# Nanobody mutations at a shikimate kinase surface

An arginine on a short helical stretch of bacterial shikimate kinase, a few residues past a proline and an isoleucine, offers a binder both a positive charge and a long aliphatic stem. Here a 125-residue nanobody directed at this site is varied one mutation at a time. All structures and binding effects come from computation, not measurement.

Target sequence: MTIFLCGFMGCGKTTVGEILAKQLGLPLIDTDAYIVEQEGRSIPEIFAQEGEPYFRKVEAQAIRTLCTKNAVIACGGGAMLNPDSAAYARENGAVVLLNESFDTCYARIQGDTNRPIVQRSTKEELHQLFDQRAGIYRAHASHVVDGGVSPEQMAERVAAAVQ

Starting nanobody: QVQLQESGGGLVQPGGSLRLSCAASGFTDSIDLMGWFRQAPGKEREFVAASTRRNGRTNYADSVKGRFTISTDNAKNTVYLQMNSLNSGDTAVYYCAAALKREYPDDYGNDYDYWGQGTQVTVSS

Structure prediction before any mutation:
Amino acid sequence: MTIFLCGFMGCGKTTVGEILAKQLGLPLIDTDAYIVEQEGRSIPEIFAQEGEPYFRKVEAQAIRTLCTKNAVIACGGGAMLNPDSAAYARENGAVVLLNESFDTCYARIQGDTNRPIVQRSTKEELHQLFDQRAGIYRAHASHVVDGGVSPEQMAERVAAAVQ
Amino acid sequence: QVQLQESGGGLVQPGGSLRLSCAASGFTDSIDLMGWFRQAPGKEREFVAASTRRNGRTNYADSVKGRFTISTDNAKNTVYLQMNSLNSGDTAVYYCAAALKREYPDDYGNDYDYWGQGTQVTVSS
């Protein structure tokens, strides 16, 4: 059983994923950490050396390979925006959107002041990005779990949805 | 490839000022953000200040607000850090960093892509 968690940055993919993985007795795999391990270099190094199109190819291949794992997968924000990756993941596992509000995601993002995204973007620019992606995540997911509750409750709802 | 070269570090007395410079060279067209970090001995590297290239918007760490000013010369691909009212807590190696524009900025590429070698700033009595 492979459960992919997707959603906008700050939606809680890793936190909910850790709780869910523990509840189900499965490992948690982060897609970007998996890519780093396979490439032997950091994501910024991949971007600096190869560029974004190369990273997106590697990311798409990682999704296909991770479908063979019995695990909870915390996806990078771009991973399930790819329609072919999402279709494959839906056929070979479950794709669960953590549907948090923009305000919740933004509150979590703005607290990470060491990150370029916080340093380069206005709240309005991030809201526009959130809105742009929201329809795509929903269309690509097999299940949608609404936020506004604790991470423990979110994990319980994800587990119920994929049964 | 982008190369970043810092200059302007040195020894200064408490209350003094320094101005750091960072020149970017190479394939600089895709740089979206340039900034400054610092690392004191035995501590993690911490954010100091950053400026976006497209509109000059600036951000500062709380510990330096009102004392430090970041500015840019985009024609020279250079960012500056004016540091005033320096105290011993500002002693560190200061690193210039640059982040590339990304189509999906919420991926792990949410880190700076290029780093300079660093320039030492020492504030001592």

Residues are numbered sequentially along each chain, without an antibody numbering scheme. Each candidate is compared with the working design, the best up to that point.

## A50P

The CDR2 mutation A50P ranks far worse, and the starting nanobody remains the working design. Ala50 lies against target Gln119, whereas the proline variant cannot be placed with confidence. Proline lacks a backbone NH and may distort the strand leading into CDR2.

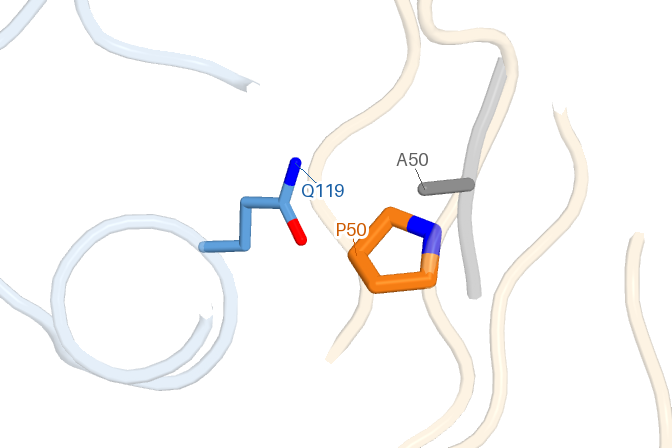
A50P beside target Gln119, with the old side chain gray, the new one orange and target residues blue. The close-ups each come from a single predicted structure, whose polar contacts are dashed; a bond that most other predictions lack is treated as absent in the text.

## D106M

Predicted binding is weaker with D106M in CDR3, which is not kept. Asp106 rests on target Gly77, but methionine finds no consistent partner. Its long, flexible chain may suit this space poorly.

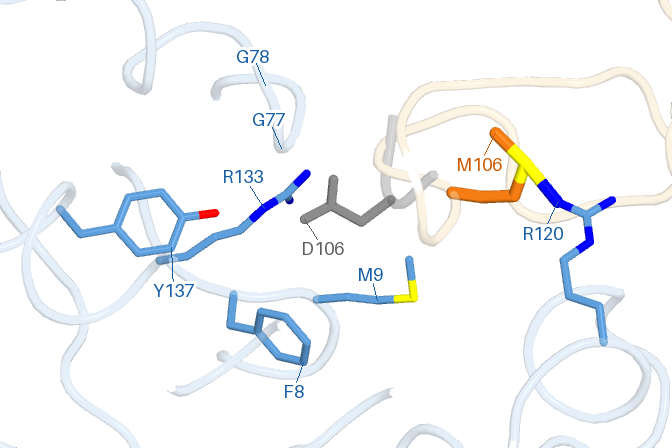
D106M with target Met9, Gly77, Gly78 and Arg133.

## Y108F

Y108F, also in CDR3, leaves the ranking about level, so tyrosine stays. Tyr108 hydrogen-bonds to target Asp30 and touches target Asp30 and Asp32. Phenylalanine keeps the latter contact and reaches target Gly76, suggesting that the hydroxyl is dispensable.

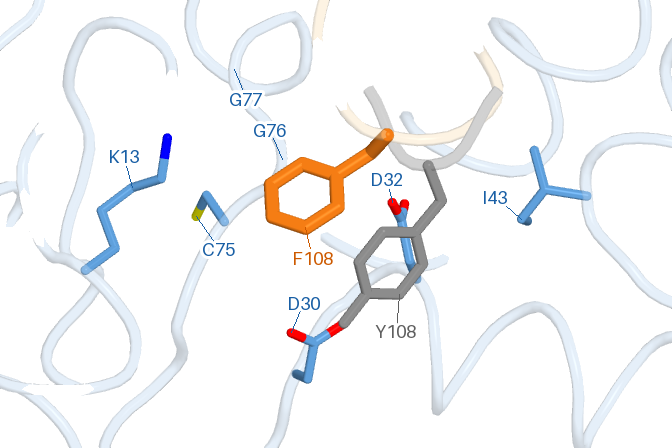
Y108F with target Asp30, Asp32 and Gly76.

## N110D

N110D in CDR3 ranks better and enters the working design. Asn110 only touches target Ile117. Aspartate retains that contact, hydrogen-bonds to the Ile117 backbone and settles against target Arg115 in a salt bridge. These gains plausibly outweigh losses elsewhere, including the hydrogen bond from binder Asn59 to the target Gln119 backbone.

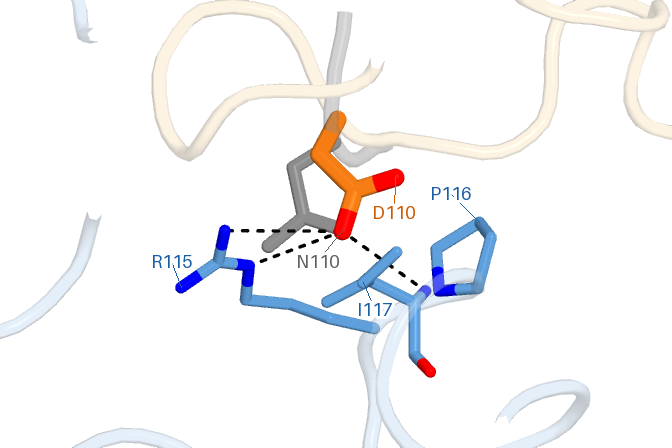
N110D with target Arg115, Pro116 and Ile117.

## E103Q

The CDR3 mutation E103Q is expected to hurt and is set aside. Glutamate and glutamine both hydrogen-bond to target Glu52 through their backbone, so the local contact does not explain the result. The cost may be indirect, since binder Asp110 loses its salt bridge to target Arg115.

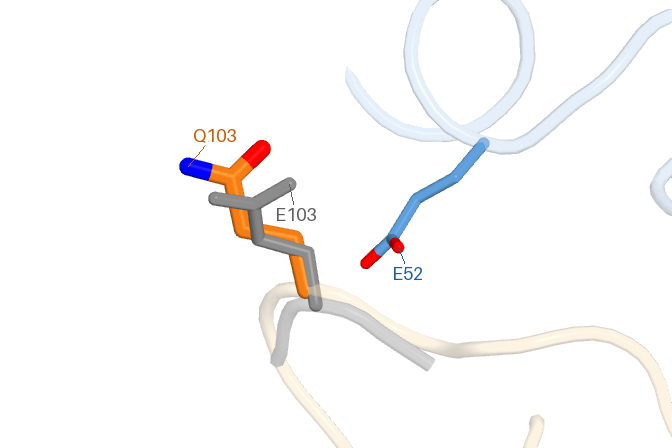
E103Q beside target Glu52.

## Y112T

With Y112T in CDR3, predicted binding is far weaker, and tyrosine is retained. Tyr112 covers target Pro116 and Gln119 and hydrogen-bonds to the latter. The threonine variant has no reliable docked position, perhaps because so short a side chain cannot span both residues.

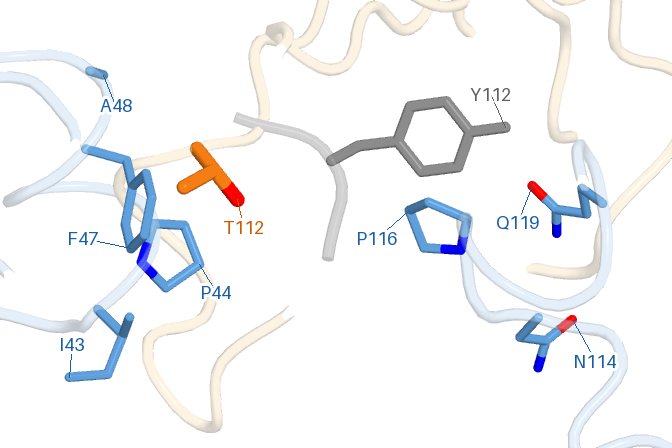
Y112T laid onto the earlier design's pose, with target Pro44, Phe47, Pro116 and Gln119.

## Y114G

Y114G, at the end of CDR3, ranks worse and is dropped. Binder Tyr114 leans on target Ala48 and hydrogen-bonds to its backbone. Glycine makes no lasting contact, and its flexibility may also loosen the base of the loop.

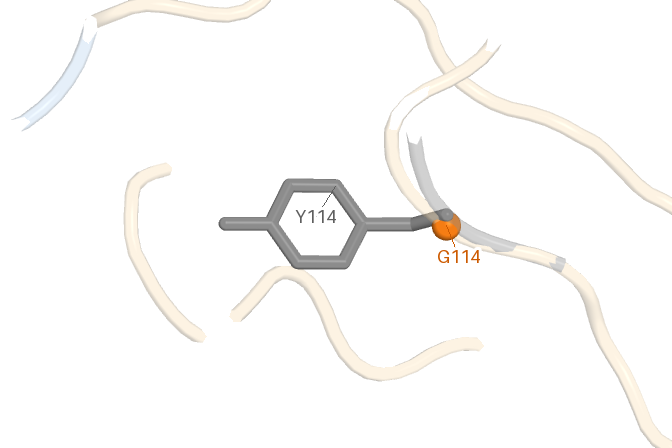
Y114G, with the old binder laid onto the new pose and no target residue near enough to draw.

## L33M

In CDR1, L33M weakens predicted binding, so leucine stays. Leu33 sits against target Pro116 and Arg120; methionine touches both and adds Gln119. Meanwhile, the salt bridge between binder Arg54 and target Glu125 disappears, hinting that the longer side chain shifts the fit.

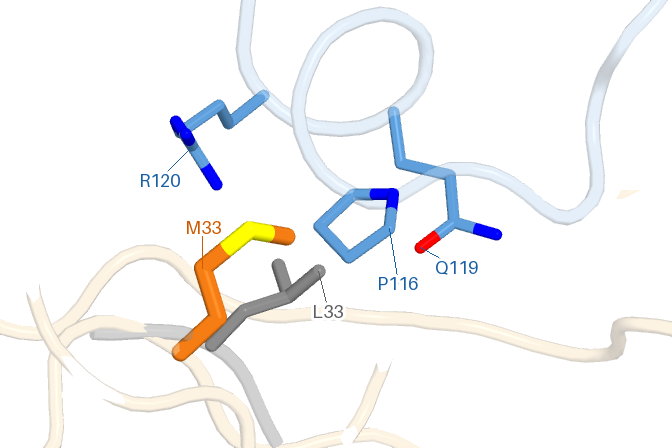
L33M with target Pro116, Gln119 and Arg120.

## P105L

The candidate carrying P105L in CDR3 ranks worse and is not adopted. Leucine preserves the backbone hydrogen bond that Pro105 makes to target Arg133 and adds contact with target Ile117. That gain does not account for the decline, which may reflect the loss of proline's restraint on the loop.

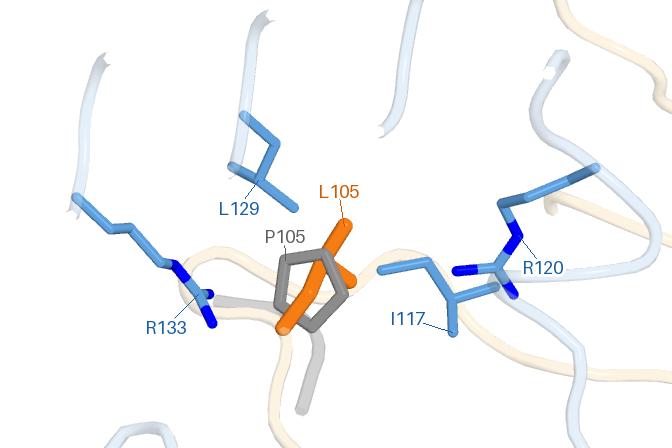
P105L with target Ile117, Leu129 and Arg133.

## N59D

N59D in CDR2 is expected to hurt, leaving the working design unchanged. Both side chains lie against target Gln119, so the contacts offer no clear cause. One possibility is that the new charge is partly buried without a positive partner.

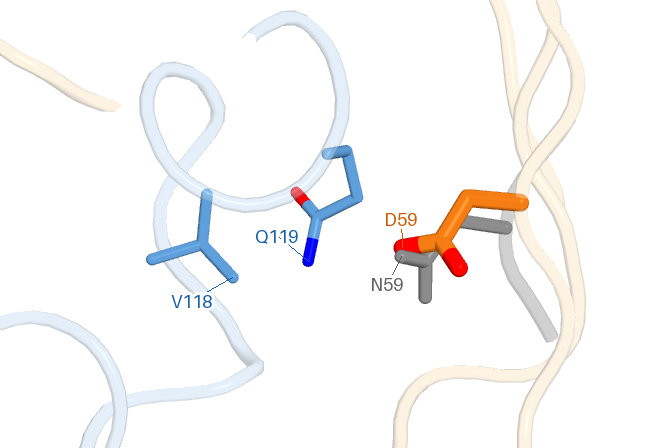
N59D with target Val118 and Gln119.

## E103S

Predicted binding is weaker for E103S in CDR3, and glutamate stays. Serine keeps the backbone hydrogen bond to target Glu52 and adds one from its side chain. Unlike glutamine, it spares the salt bridge of binder Asp110, so no shared contact loss explains why both rank below glutamate.

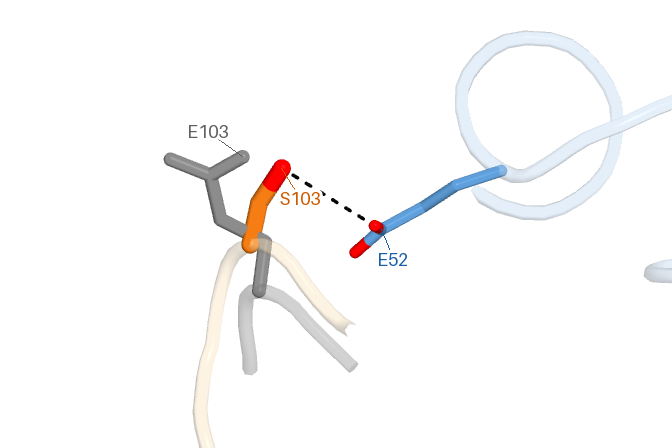
E103S beside target Glu52.

## L33S

L33S in CDR1 ranks far worse and is discarded. Serine still reaches target Arg120 but gives up leucine's contact with target Pro116. Binder Ala99 also leaves Pro116, and binder Asp110 parts from target Arg115. A small polar residue probably leaves this nonpolar patch poorly covered.

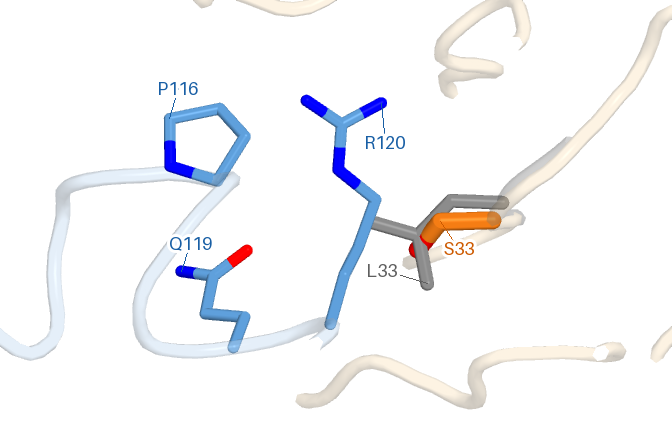
L33S with target Pro116, Gln119 and Arg120.

## L33R

At the same position, L33R makes predicted binding far weaker and is not kept. Arginine hydrogen-bonds to target Gln119 and touches target Arg120, but both it and binder Ala99 lose target Pro116. Positive charge beside Arg120 may add a penalty. Together, the variants suggest that leucine's shape matters as well as its hydrophobicity.

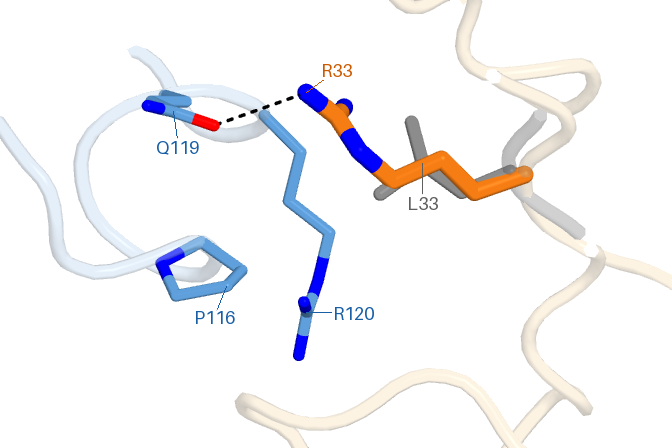
L33R with target Pro116, Gln119 and Arg120.

## D110V

The CDR3 mutation D110V ranks far worse, so aspartate remains. Valine only grazes target Arg115 and Pro116, and cannot supply the Arg115 salt bridge or the hydrogen bond to the target Ile117 backbone. Nearby loop contacts with target Arg56 are also lost. The position appears to favor a polar, preferably acidic, side chain.

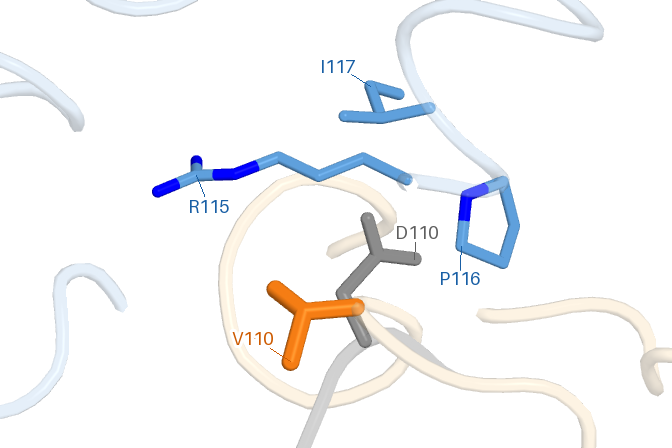
D110V with target Arg115, Pro116 and Ile117.

## D106V

Predicted binding is stronger with D106V in CDR3, which joins N110D in the working design. Before this mutation, Asp106 lies by target Gly77 and Gly78 and forms a salt bridge with target Arg56, but also sits near the like charge of target Glu59. Valine instead nestles against target Ile43 and Phe47, and its backbone hydrogen-bonds to target Arg115. A compact, branched side chain may fit where methionine did not, although methionine was tried before N110D was present.

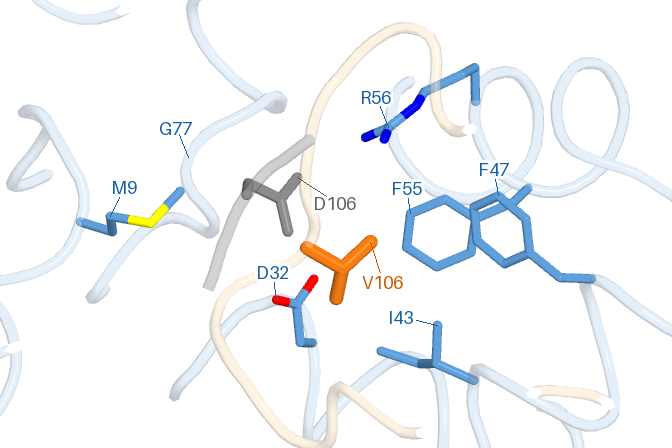
D106V with target Ile43, Phe47, Arg56 and Gly77.

## Y112D

Y112D in CDR3 is expected to hurt greatly and is not carried forward. Tyrosine's contacts with target Pro116 and Gln119 give way to a complex that cannot be modelled confidently. As with threonine, loss of the large aromatic ring is a likely cause.

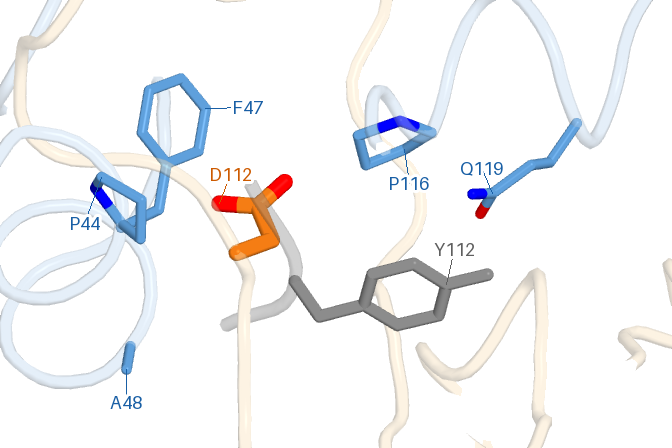
Y112D laid onto the earlier design's pose, with target Pro44, Phe47, Pro116 and Gln119.

## Y108H

The ranking is far worse for Y108H in CDR3, and tyrosine stays. Tyr108 now lies along target Asp30, Asp32 and Ala33, while the histidine variant yields no dependable binding geometry. Since phenylalanine was tolerated earlier, histidine's smaller, more polar ring may be the problem.

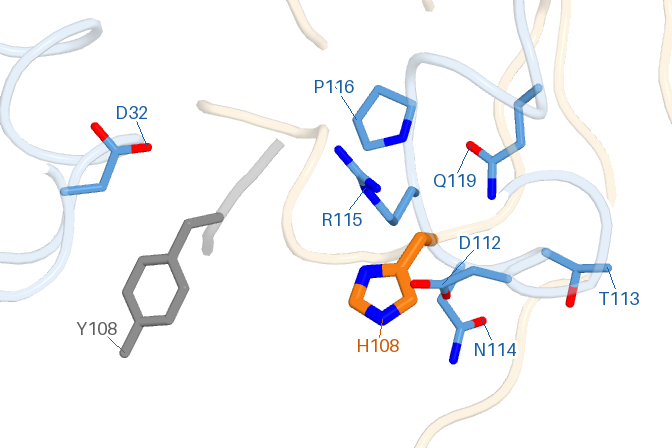
Y108H laid onto the earlier design's pose, with target Asp32, Asn114, Arg115 and Pro116.

## A99W

A99W, near the start of CDR3, ranks better and becomes part of the working design. Ala99 only brushes target Pro116 and Arg120, whereas tryptophan presses against both and against target Ile117. The broad indole probably fills unused space, outweighing the loss of contact between binder Leu100 and target Phe47 and of a hydrogen bond from binder Arg54 to the Arg120 backbone.

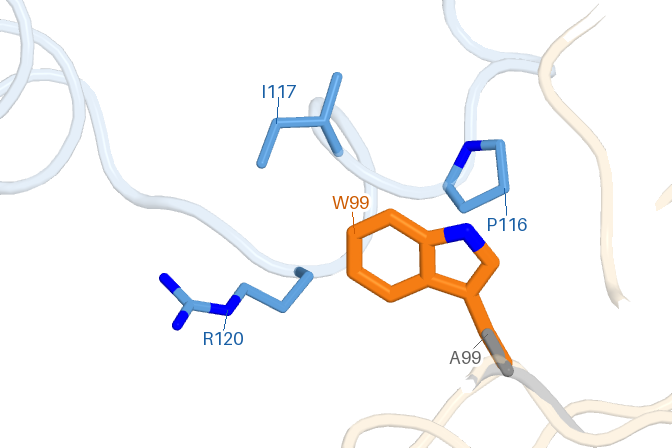
A99W with target Pro116, Ile117 and Arg120.

## The final design

The best design combines A99W, D106V and N110D. It ranks far better than the starting nanobody, and its interface is predicted with confidence.

Final nanobody: QVQLQESGGGLVQPGGSLRLSCAASGFTDSIDLMGWFRQAPGKEREFVAASTRRNGRTNYADSVKGRFTISTDNAKNTVYLQMNSLNSGDTAVYYCAAWLKREYPVDYGDDYDYWGQGTQVTVSS

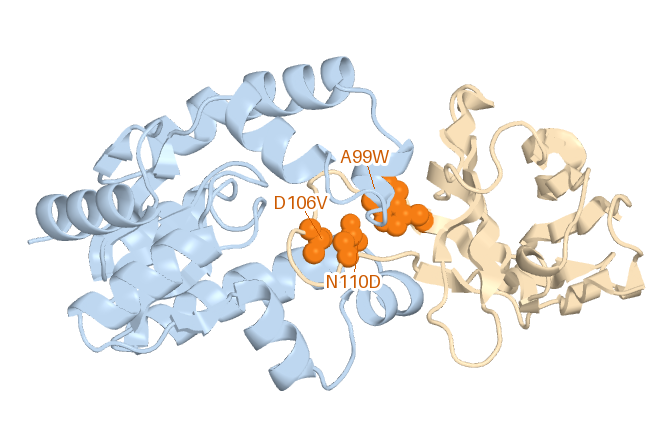
The whole final complex, with the target pale blue, the binder pale orange and side chains that differ from the start as orange spheres.

## What the target wants from a binder

The predictions favor close coverage of the target stretch from Pro116 to Arg120, using leucine at binder position 33, tryptophan at 99 and tyrosine at 112. Within CDR3, they also favor compact valine at 106 against target Ile43 and Phe47, tyrosine or phenylalanine at 108 beside target Asp32, and tyrosine at 114 against target Ala48.

Aspartate is preferred at binder position 110, although its Arg115 salt bridge is not among the final model's contacts. That model pairs binder Asp32 with target Arg120, binder Arg54 with target Glu125, and binder Asp107 with target Lys13; these binder positions were not varied.

The predictions argue against short polar residues at binder positions 33 and 112, longer side chains at 33, proline at 50, methionine at 106, histidine at 108, valine at 110 and glycine at 114. Binder Asn59, Glu103 and Pro105 outrank the replacements tried, even those that add a contact, so an extra contact alone is a poor guide to predicted binding.